Our target is a bacterial toxin of the HicA family, the toxic half of a toxin-antitoxin addiction module.

The target sequence: MARITPIHWRKLLKIFQAEACILVGQTGDHLELKKAGAKRRIVIPKYRDIPVFIIENNLKTAGISRKRYFELQQKV

The site we are looking at is mainly helical, with neighbouring strands and loops, and it mixes hydrophobic, polar and charged side chains. The binder is an antibody Fv with a heavy chain (HC) and a light chain (LC).

The starting binder: VH: EVQLEESGPELVKPGASVKISCKASGYTLTKFFTNWLRQKPGQGLEWIGWVYRSLTIYNEKFKDKATLTADTSSSIVYMHLSSLTSDDNAVYFCTRQRYDGGFDYWGEGTLLTVSS VL: DILMTQTPLSLPVSLGDQASISCRSSQSFDEEFESDYFEWYLQKPGQSPTLLIYKVSNRYSGVPDRFSGSGSGTDFTLKISRVEAEDLGVYYCFQSLNFTGTFGAGTKLEVK

Numbering runs sequentially along each chain, rather than by an antibody scheme. Binder residues carry HC or LC, and unprefixed residues belong to the target. All the complexes here are models, and every binding outcome is a prediction drawn from them.

At the start, the HC loops reach Tyr47, Pro51 and the helical Phe53, while the LC loops meet Glu56, Asn57 and Lys60 further along that helix. We build each mutant on the best design so far, called the reference, and compare the two.

## Mutant 1

Together, HC p.Ser54Trp, HC p.Leu55Val and LC p.Asp36Pro greatly weaken predicted binding. In CDR-H2, HC Ser54 starts out hydrogen-bonded to Asp29, and HC Leu55 rests against His30, Val43 and Pro45. In CDR-L1, LC Asp36 lies near the like-charged Glu56. The mutant gives no reliable pose, so we cannot follow those contacts or blame any one change. We keep the starting design.

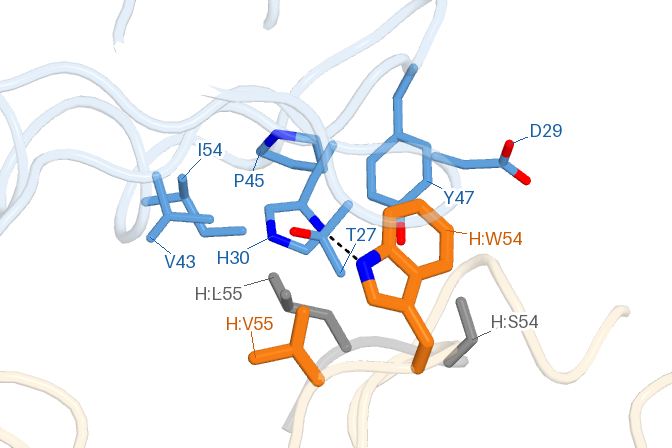
HC p.Ser54Trp and HC p.Leu55Val near Asp29, His30, Val43 and Tyr47, with old side chains gray, new ones orange and target residues blue. In every panel, a dashed line is a polar contact in that particular model; the discussion ignores those that don't recur across predictions.

## Mutant 2

The modeled complex suggests that HC p.Phe33Ile, in CDR-H1, tightens binding. The phenylalanine touches Pro51, Phe53 and Ile54, whereas isoleucine touches only Phe53. But HC Tyr52 now reaches Phe53, and LC Asp30 gains a salt bridge to Lys60, although the HC contacts with Asp29 and Pro45 go. A smaller hydrophobe may let its neighbours settle better. This becomes the reference.

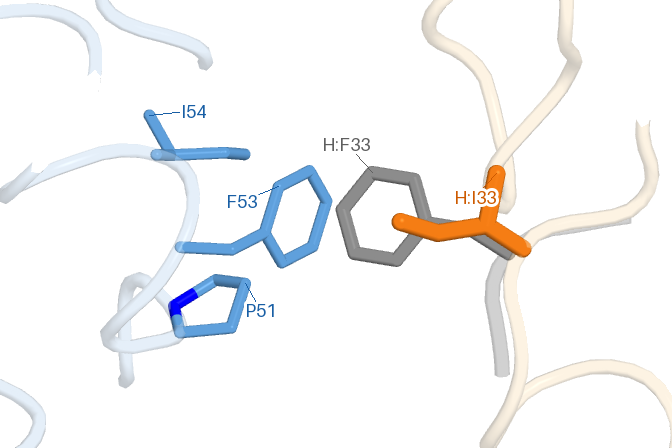
HC p.Phe33Ile beside Pro51, Phe53 and Ile54.

## Mutant 3

As for HC p.Ser54Thr with LC p.Tyr37Ile, the binder is predicted to bind better. HC Ser54 by now hydrogen-bonds to Tyr47. Threonine keeps that bond, adds a backbone-mediated one and packs against Asp29. LC Ile37, in CDR-L1, gives up the tyrosine's contacts with Phe53 and Glu56. Threonine looks the likelier contributor, though we have not isolated it. Both changes carry forward.

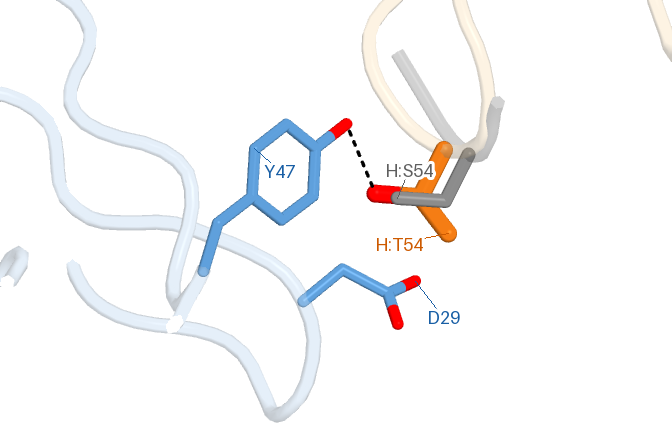
HC p.Ser54Thr beside Asp29 and Tyr47.

## Mutant 4

Next come HC p.Tyr58Leu, LC p.Phe33Leu and LC p.Glu34Tyr, with a large predicted loss of affinity. HC position 58 makes no lasting contact either way. In CDR-L1, LC Phe33 spans Ile4, Glu56, Leu59, Lys60 and Arg66, and leucine retains only Lys60. LC Tyr34 lies against Glu56 but forfeits the glutamate's salt bridge to Arg3. Lost packing and charge pairing plausibly both matter, and the reference stands.

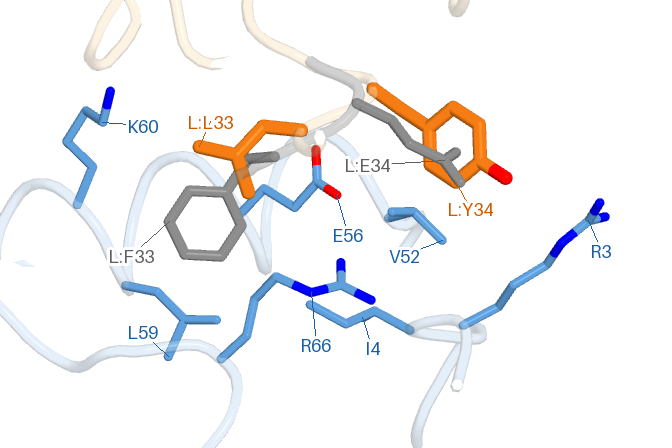
LC p.Phe33Leu and LC p.Glu34Tyr among Arg3, Ile4, Glu56, Lys60 and Arg66.

## Mutant 5

We try HC p.Ile33Val with LC p.Leu97Gln, and the computed verdict is inconsequential. Valine meets Phe53 just as isoleucine does. In CDR-L3, the leucine only grazes Asn57 and Lys60, while glutamine hydrogen-bonds to Lys60. That new bond brings the pair no net advantage, and neither change is kept.

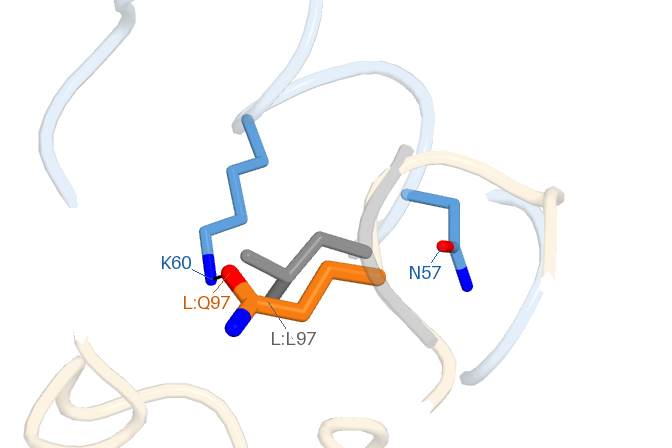
LC p.Leu97Gln beside Asn57 and Lys60.

## Mutant 6

HC p.Leu55Phe weakens predicted binding. Both side chains pack against Val43 and Ile54, and the mutant even adds a backbone hydrogen bond with Tyr47. The contacts do not explain the loss, though a rigid ring may fit this spot less comfortably. We stay with leucine.

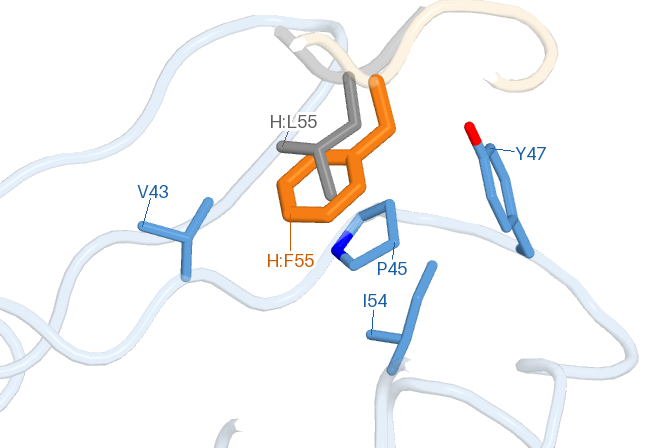
HC p.Leu55Phe beside Val43, Tyr47 and Ile54.

## Mutant 7

The model suggests that HC p.Leu55Phe with LC p.Glu34Phe and LC p.Ser35Pro greatly loosens binding. No trustworthy pose emerges. In the reference, LC Glu34 pairs with Arg3, and LC Ser35 hydrogen-bonds to Glu56 through both backbone and side chain. Phenylalanine has no charge and proline no hydrogen-bond donor, so these changes probably compound the cost of HC Phe55. All three are dropped.

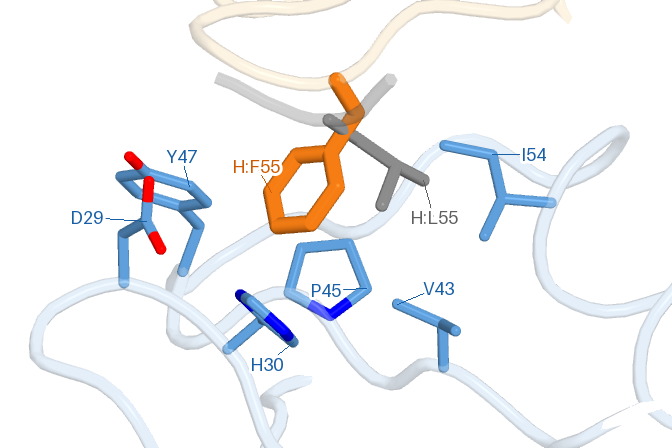
HC p.Leu55Phe among His30, Val43, Tyr47 and Ile54.

## Mutant 8

With HC p.Tyr58Trp, the binder is expected to bind about as well as before. Neither ring at this CDR-H2 position keeps hold of the target, so the extra surface presumably has nothing to bury. Tyrosine stays.

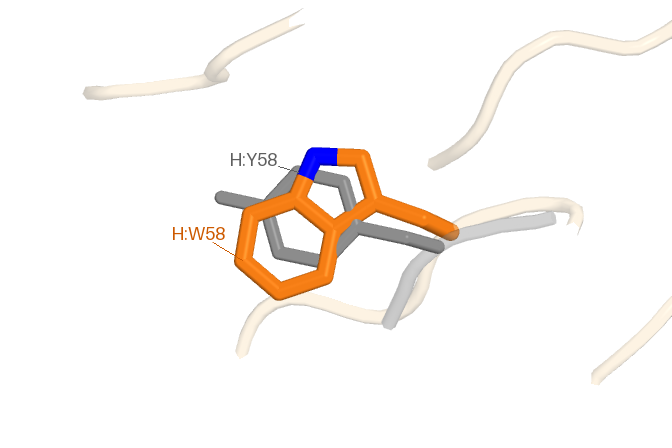
HC p.Tyr58Trp, with no target residue near enough to draw.

## Mutant 9

For HC p.Asp100Tyr, LC p.Ile37Tyr and LC p.Asn98Ile, the prediction is a gain of affinity. HC position 100, in CDR-H3, has no steady partner before or after. The restored LC Tyr37 again packs against Phe53 and hydrogen-bonds to Glu56. In CDR-L3, LC Ile98 trades hydrogen bonds with Asn57 and Thr61 for packing against Lys39, Arg40, Lys60 and Thr61. Lysine and arginine have long hydrocarbon stems, which can suit a hydrophobic neighbour. The trio gives us our new reference.

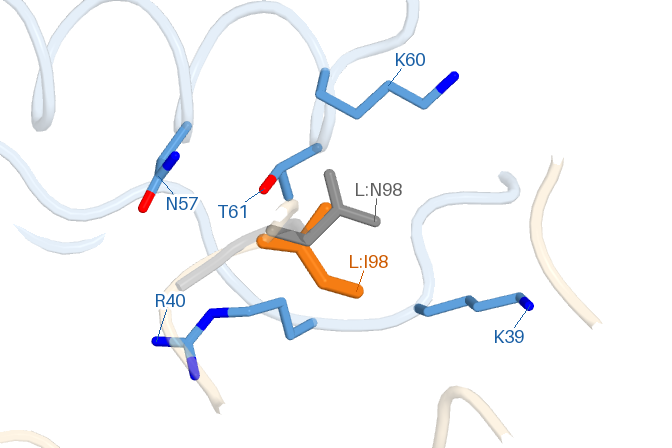
LC p.Asn98Ile among Lys39, Arg40, Asn57, Lys60 and Thr61.

## Mutant 10

HC p.Tyr100Arg with LC p.Ser28Thr comes out as neutral in the model. The arginine sits near the like-charged Arg3, where tyrosine has no stable contact. LC position 28 bonds to Lys60 through the backbone, which threonine can do as well as serine. We keep neither change.

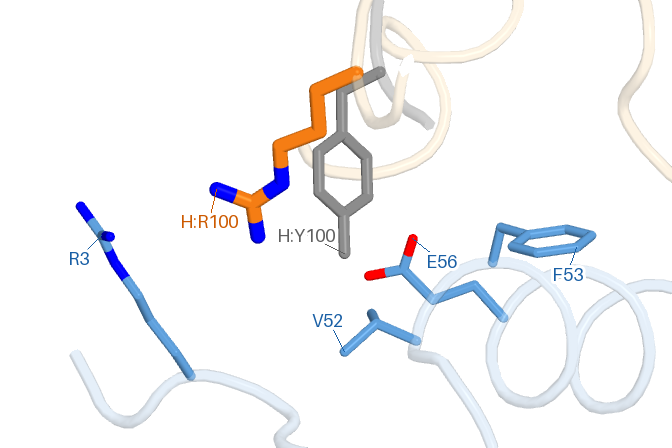
HC p.Tyr100Arg near Arg3, Val52, Phe53 and Glu56.

## Mutant 11

LC p.Phe99Tyr, in CDR-L3, weakens predicted binding. The phenylalanine nestles among Arg40, Ile54, Asn57 and Asn58, with a backbone hydrogen bond to Asn57. Tyrosine gains bonds to Asn58 and the Val43 backbone, but loses the Asn57 bond and the Ile54 contact. Accommodating the hydroxyl seems to cost more than its bonds repay, so phenylalanine remains.

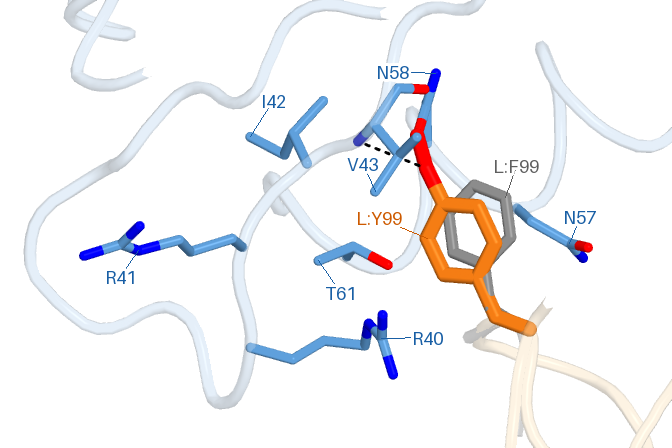
LC p.Phe99Tyr among Arg40, Val43, Asn57 and Asn58.

## Mutant 12

The modeled complex indicates that HC p.Ile33Phe with HC p.Ile57Val loosens binding considerably. HC position 57 only brushes Arg40 in either form. HC Phe33 regains Pro51 and Ile54, but HC Tyr52 loses Phe53 and Ile54, and HC Thr54 loses its backbone bond with Tyr47. This echoes mutant 2 and suggests that the ring crowds out CDR-H2, although the valine may contribute. The reference holds.

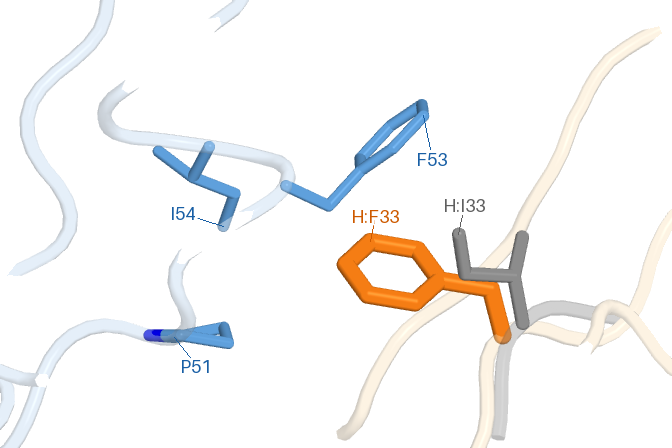
HC p.Ile33Phe beside Pro51, Phe53 and Ile54.

## Mutant 13

As for HC p.Tyr99Asp, in CDR-H3, the binder ends up with poorer predicted binding. Tyrosine packs against Phe53, while aspartate hardly reaches Pro51, Val52 or Phe53. HC Tyr52 also loses touch with Phe53. A short, charged side chain is probably a poor cover for this hydrophobic patch, and we keep the tyrosine.

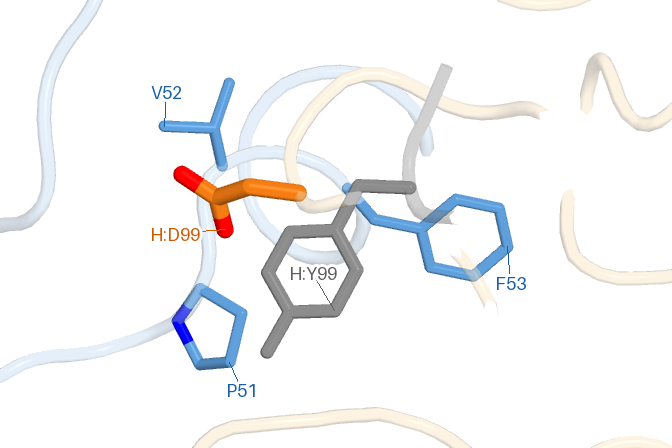
HC p.Tyr99Asp beside Pro51, Val52 and Phe53.

## Mutant 14

For LC p.Tyr37Gly, we see a large computed loss of affinity. Glycine abandons the packing on Phe53 and the bond to Glu56, and LC Gln27 loses Lys39 and Lys60. Yet isoleucine also lacks the tyrosine's contacts and is part of the improved mutant 3. Glycine may therefore do additional harm by making CDR-L1 more flexible. Tyrosine stays.

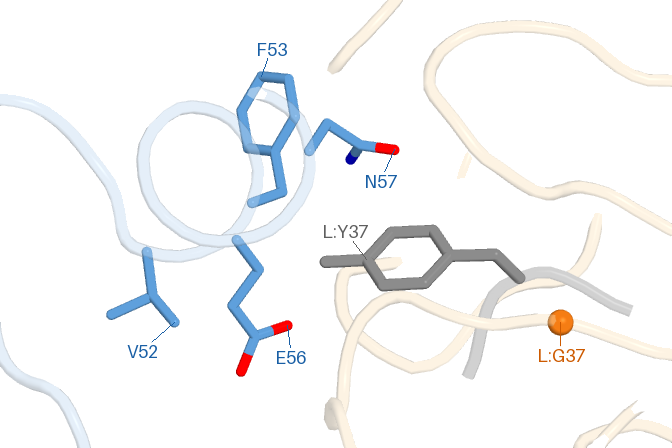
LC p.Tyr37Gly beside Val52, Phe53, Glu56 and Asn57.

## Mutant 15

We revert a single position with HC p.Tyr100Asp, and the predicted effect is negligible. Neither residue engages the target steadily. The gain in mutant 9 thus probably comes from its LC changes, though we cannot divide it between them. The reference keeps HC Tyr100.

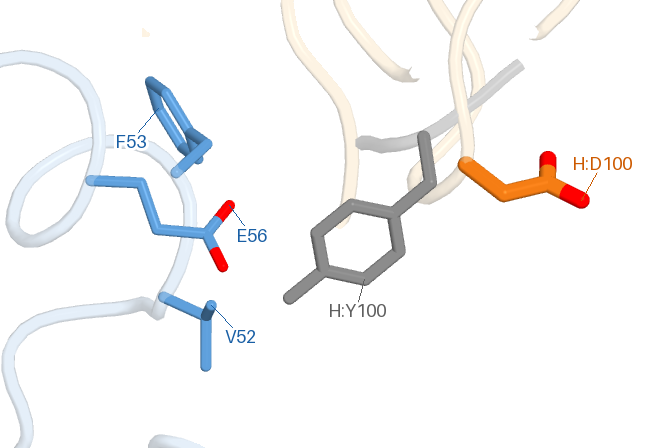
HC p.Tyr100Asp near Val52, Phe53 and Glu56.

## Mutant 16

HC p.Tyr100Phe with LC p.Phe99Tyr weakens predicted binding. HC position 100 still finds no regular partner. LC Tyr99 again bonds to Val43 and Asn58 while losing the Ile54 contact and the Asn57 bond, and LC Ile98 slips off Arg40. The resemblance to mutant 11 points to the added hydroxyl. Both changes are set aside.

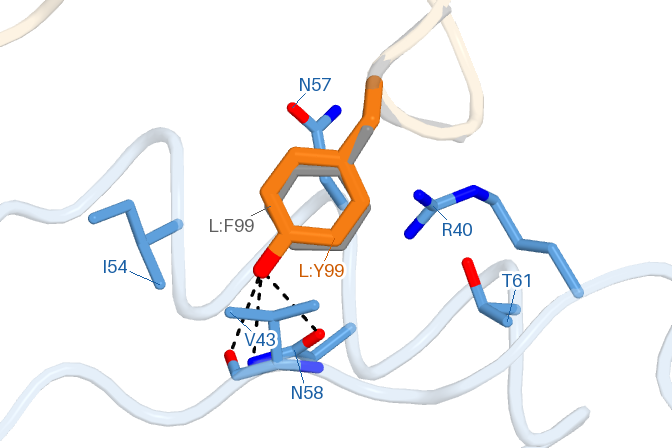
LC p.Phe99Tyr among Arg40, Val43, Ile54, Asn57 and Asn58.

## Mutant 17

Modeling suggests that HC p.Tyr100Arg with LC p.Phe33Pro loosens binding. This time the arginine forms a salt bridge with Glu56. However, LC Phe33 packs against Glu56 and Arg66, whereas proline only skims Glu56, and the salt bridge from LC Asp30 to Lys60 disappears. Since the arginine appears in the neutral mutant 10, proline is the likelier cause. We retain the reference.

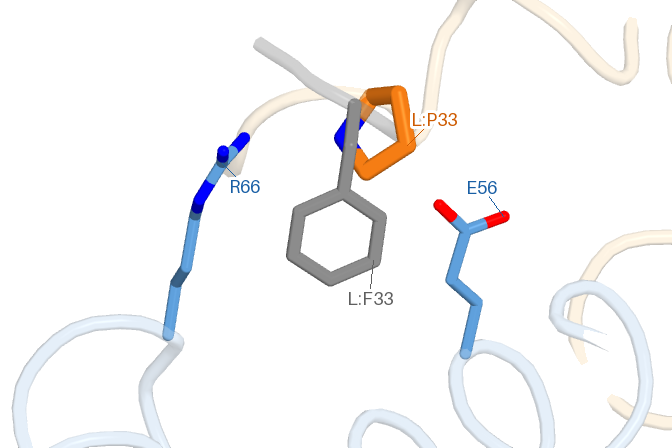
LC p.Phe33Pro beside Glu56 and Arg66.

## Mutant 18

With HC p.Arg53Phe and LC p.Leu97Asn, the binder is predicted to bind far worse. HC position 53 packs against Tyr47 either way. LC Leu97 by now touches Lys60 and makes a backbone bond with Asn57, but asparagine merely grazes Arg40, Phe53 and Asn57. The pose shifts, and HC Tyr52 and HC Thr54 lose their backbone bonds with Tyr47. We cannot tell which change drives the shift, and we keep neither.

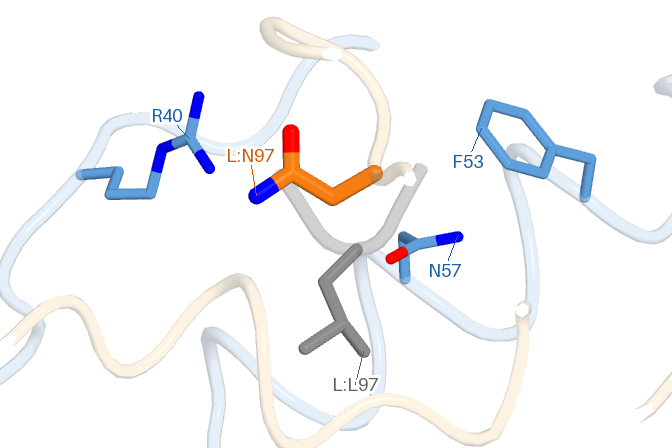
LC p.Leu97Asn near Arg40, Phe53 and Asn57, with the old binder laid onto the new pose.

## What the predictions favor

The best design overall is mutant 9, which has a confidently modeled interface and far better predicted binding than the start. It carries HC p.Phe33Ile, HC p.Ser54Thr, HC p.Asp100Tyr and LC p.Asn98Ile, with LC Tyr37 back in place.

The final binder: VH: EVQLEESGPELVKPGASVKISCKASGYTLTKFITNWLRQKPGQGLEWIGWVYRTLTIYNEKFKDKATLTADTSSSIVYMHLSSLTSDDNAVYFCTRQRYYGGFDYWGEGTLLTVSS VL: DILMTQTPLSLPVSLGDQASISCRSSQSFDEEFESDYFEWYLQKPGQSPTLLIYKVSNRYSGVPDRFSGSGSGTDFTLKISRVEAEDLGVYYCFQSLIFTGTFGAGTKLEVK

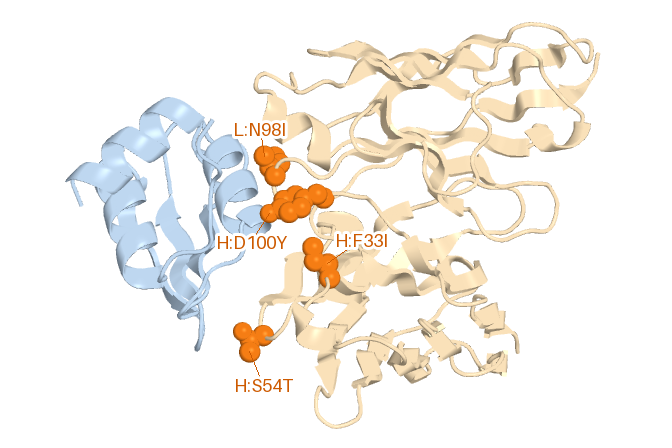
The whole final complex, with the target pale blue, the binder pale orange and side chains that differ from the start as orange spheres.

So what does this target want? Around Phe53, the predictions favor a compact hydrophobe at HC position 33, isoleucine or perhaps valine, surrounded by the rings of HC Trp50, HC Tyr52, HC Tyr99 and LC Tyr37. At Tyr47, they favor CDR-H2 hydrogen bonds, with a small hydroxyl-bearing residue at HC position 54 and leucine beside it at 55.

On the light-chain side, they favor nonpolar packing from LC Ile98 and LC Phe99 around Arg40, and an aromatic LC Phe33 against Glu56 and Arg66. The acidic LC Asp30 and LC Glu34 complement Lys60. HC positions 58 and 100 appear tolerant and contribute little.

The models argue against phenylalanine at HC positions 33 and 55, aspartate at HC position 99, a hydroxyl on LC Phe99 and glycine at LC position 37. Every mutant that puts proline into CDR-L1 also fares worse, though always alongside other changes. Above all, the predictions favor side chains that preserve their neighbours' contacts, even over ones that make more contacts of their own.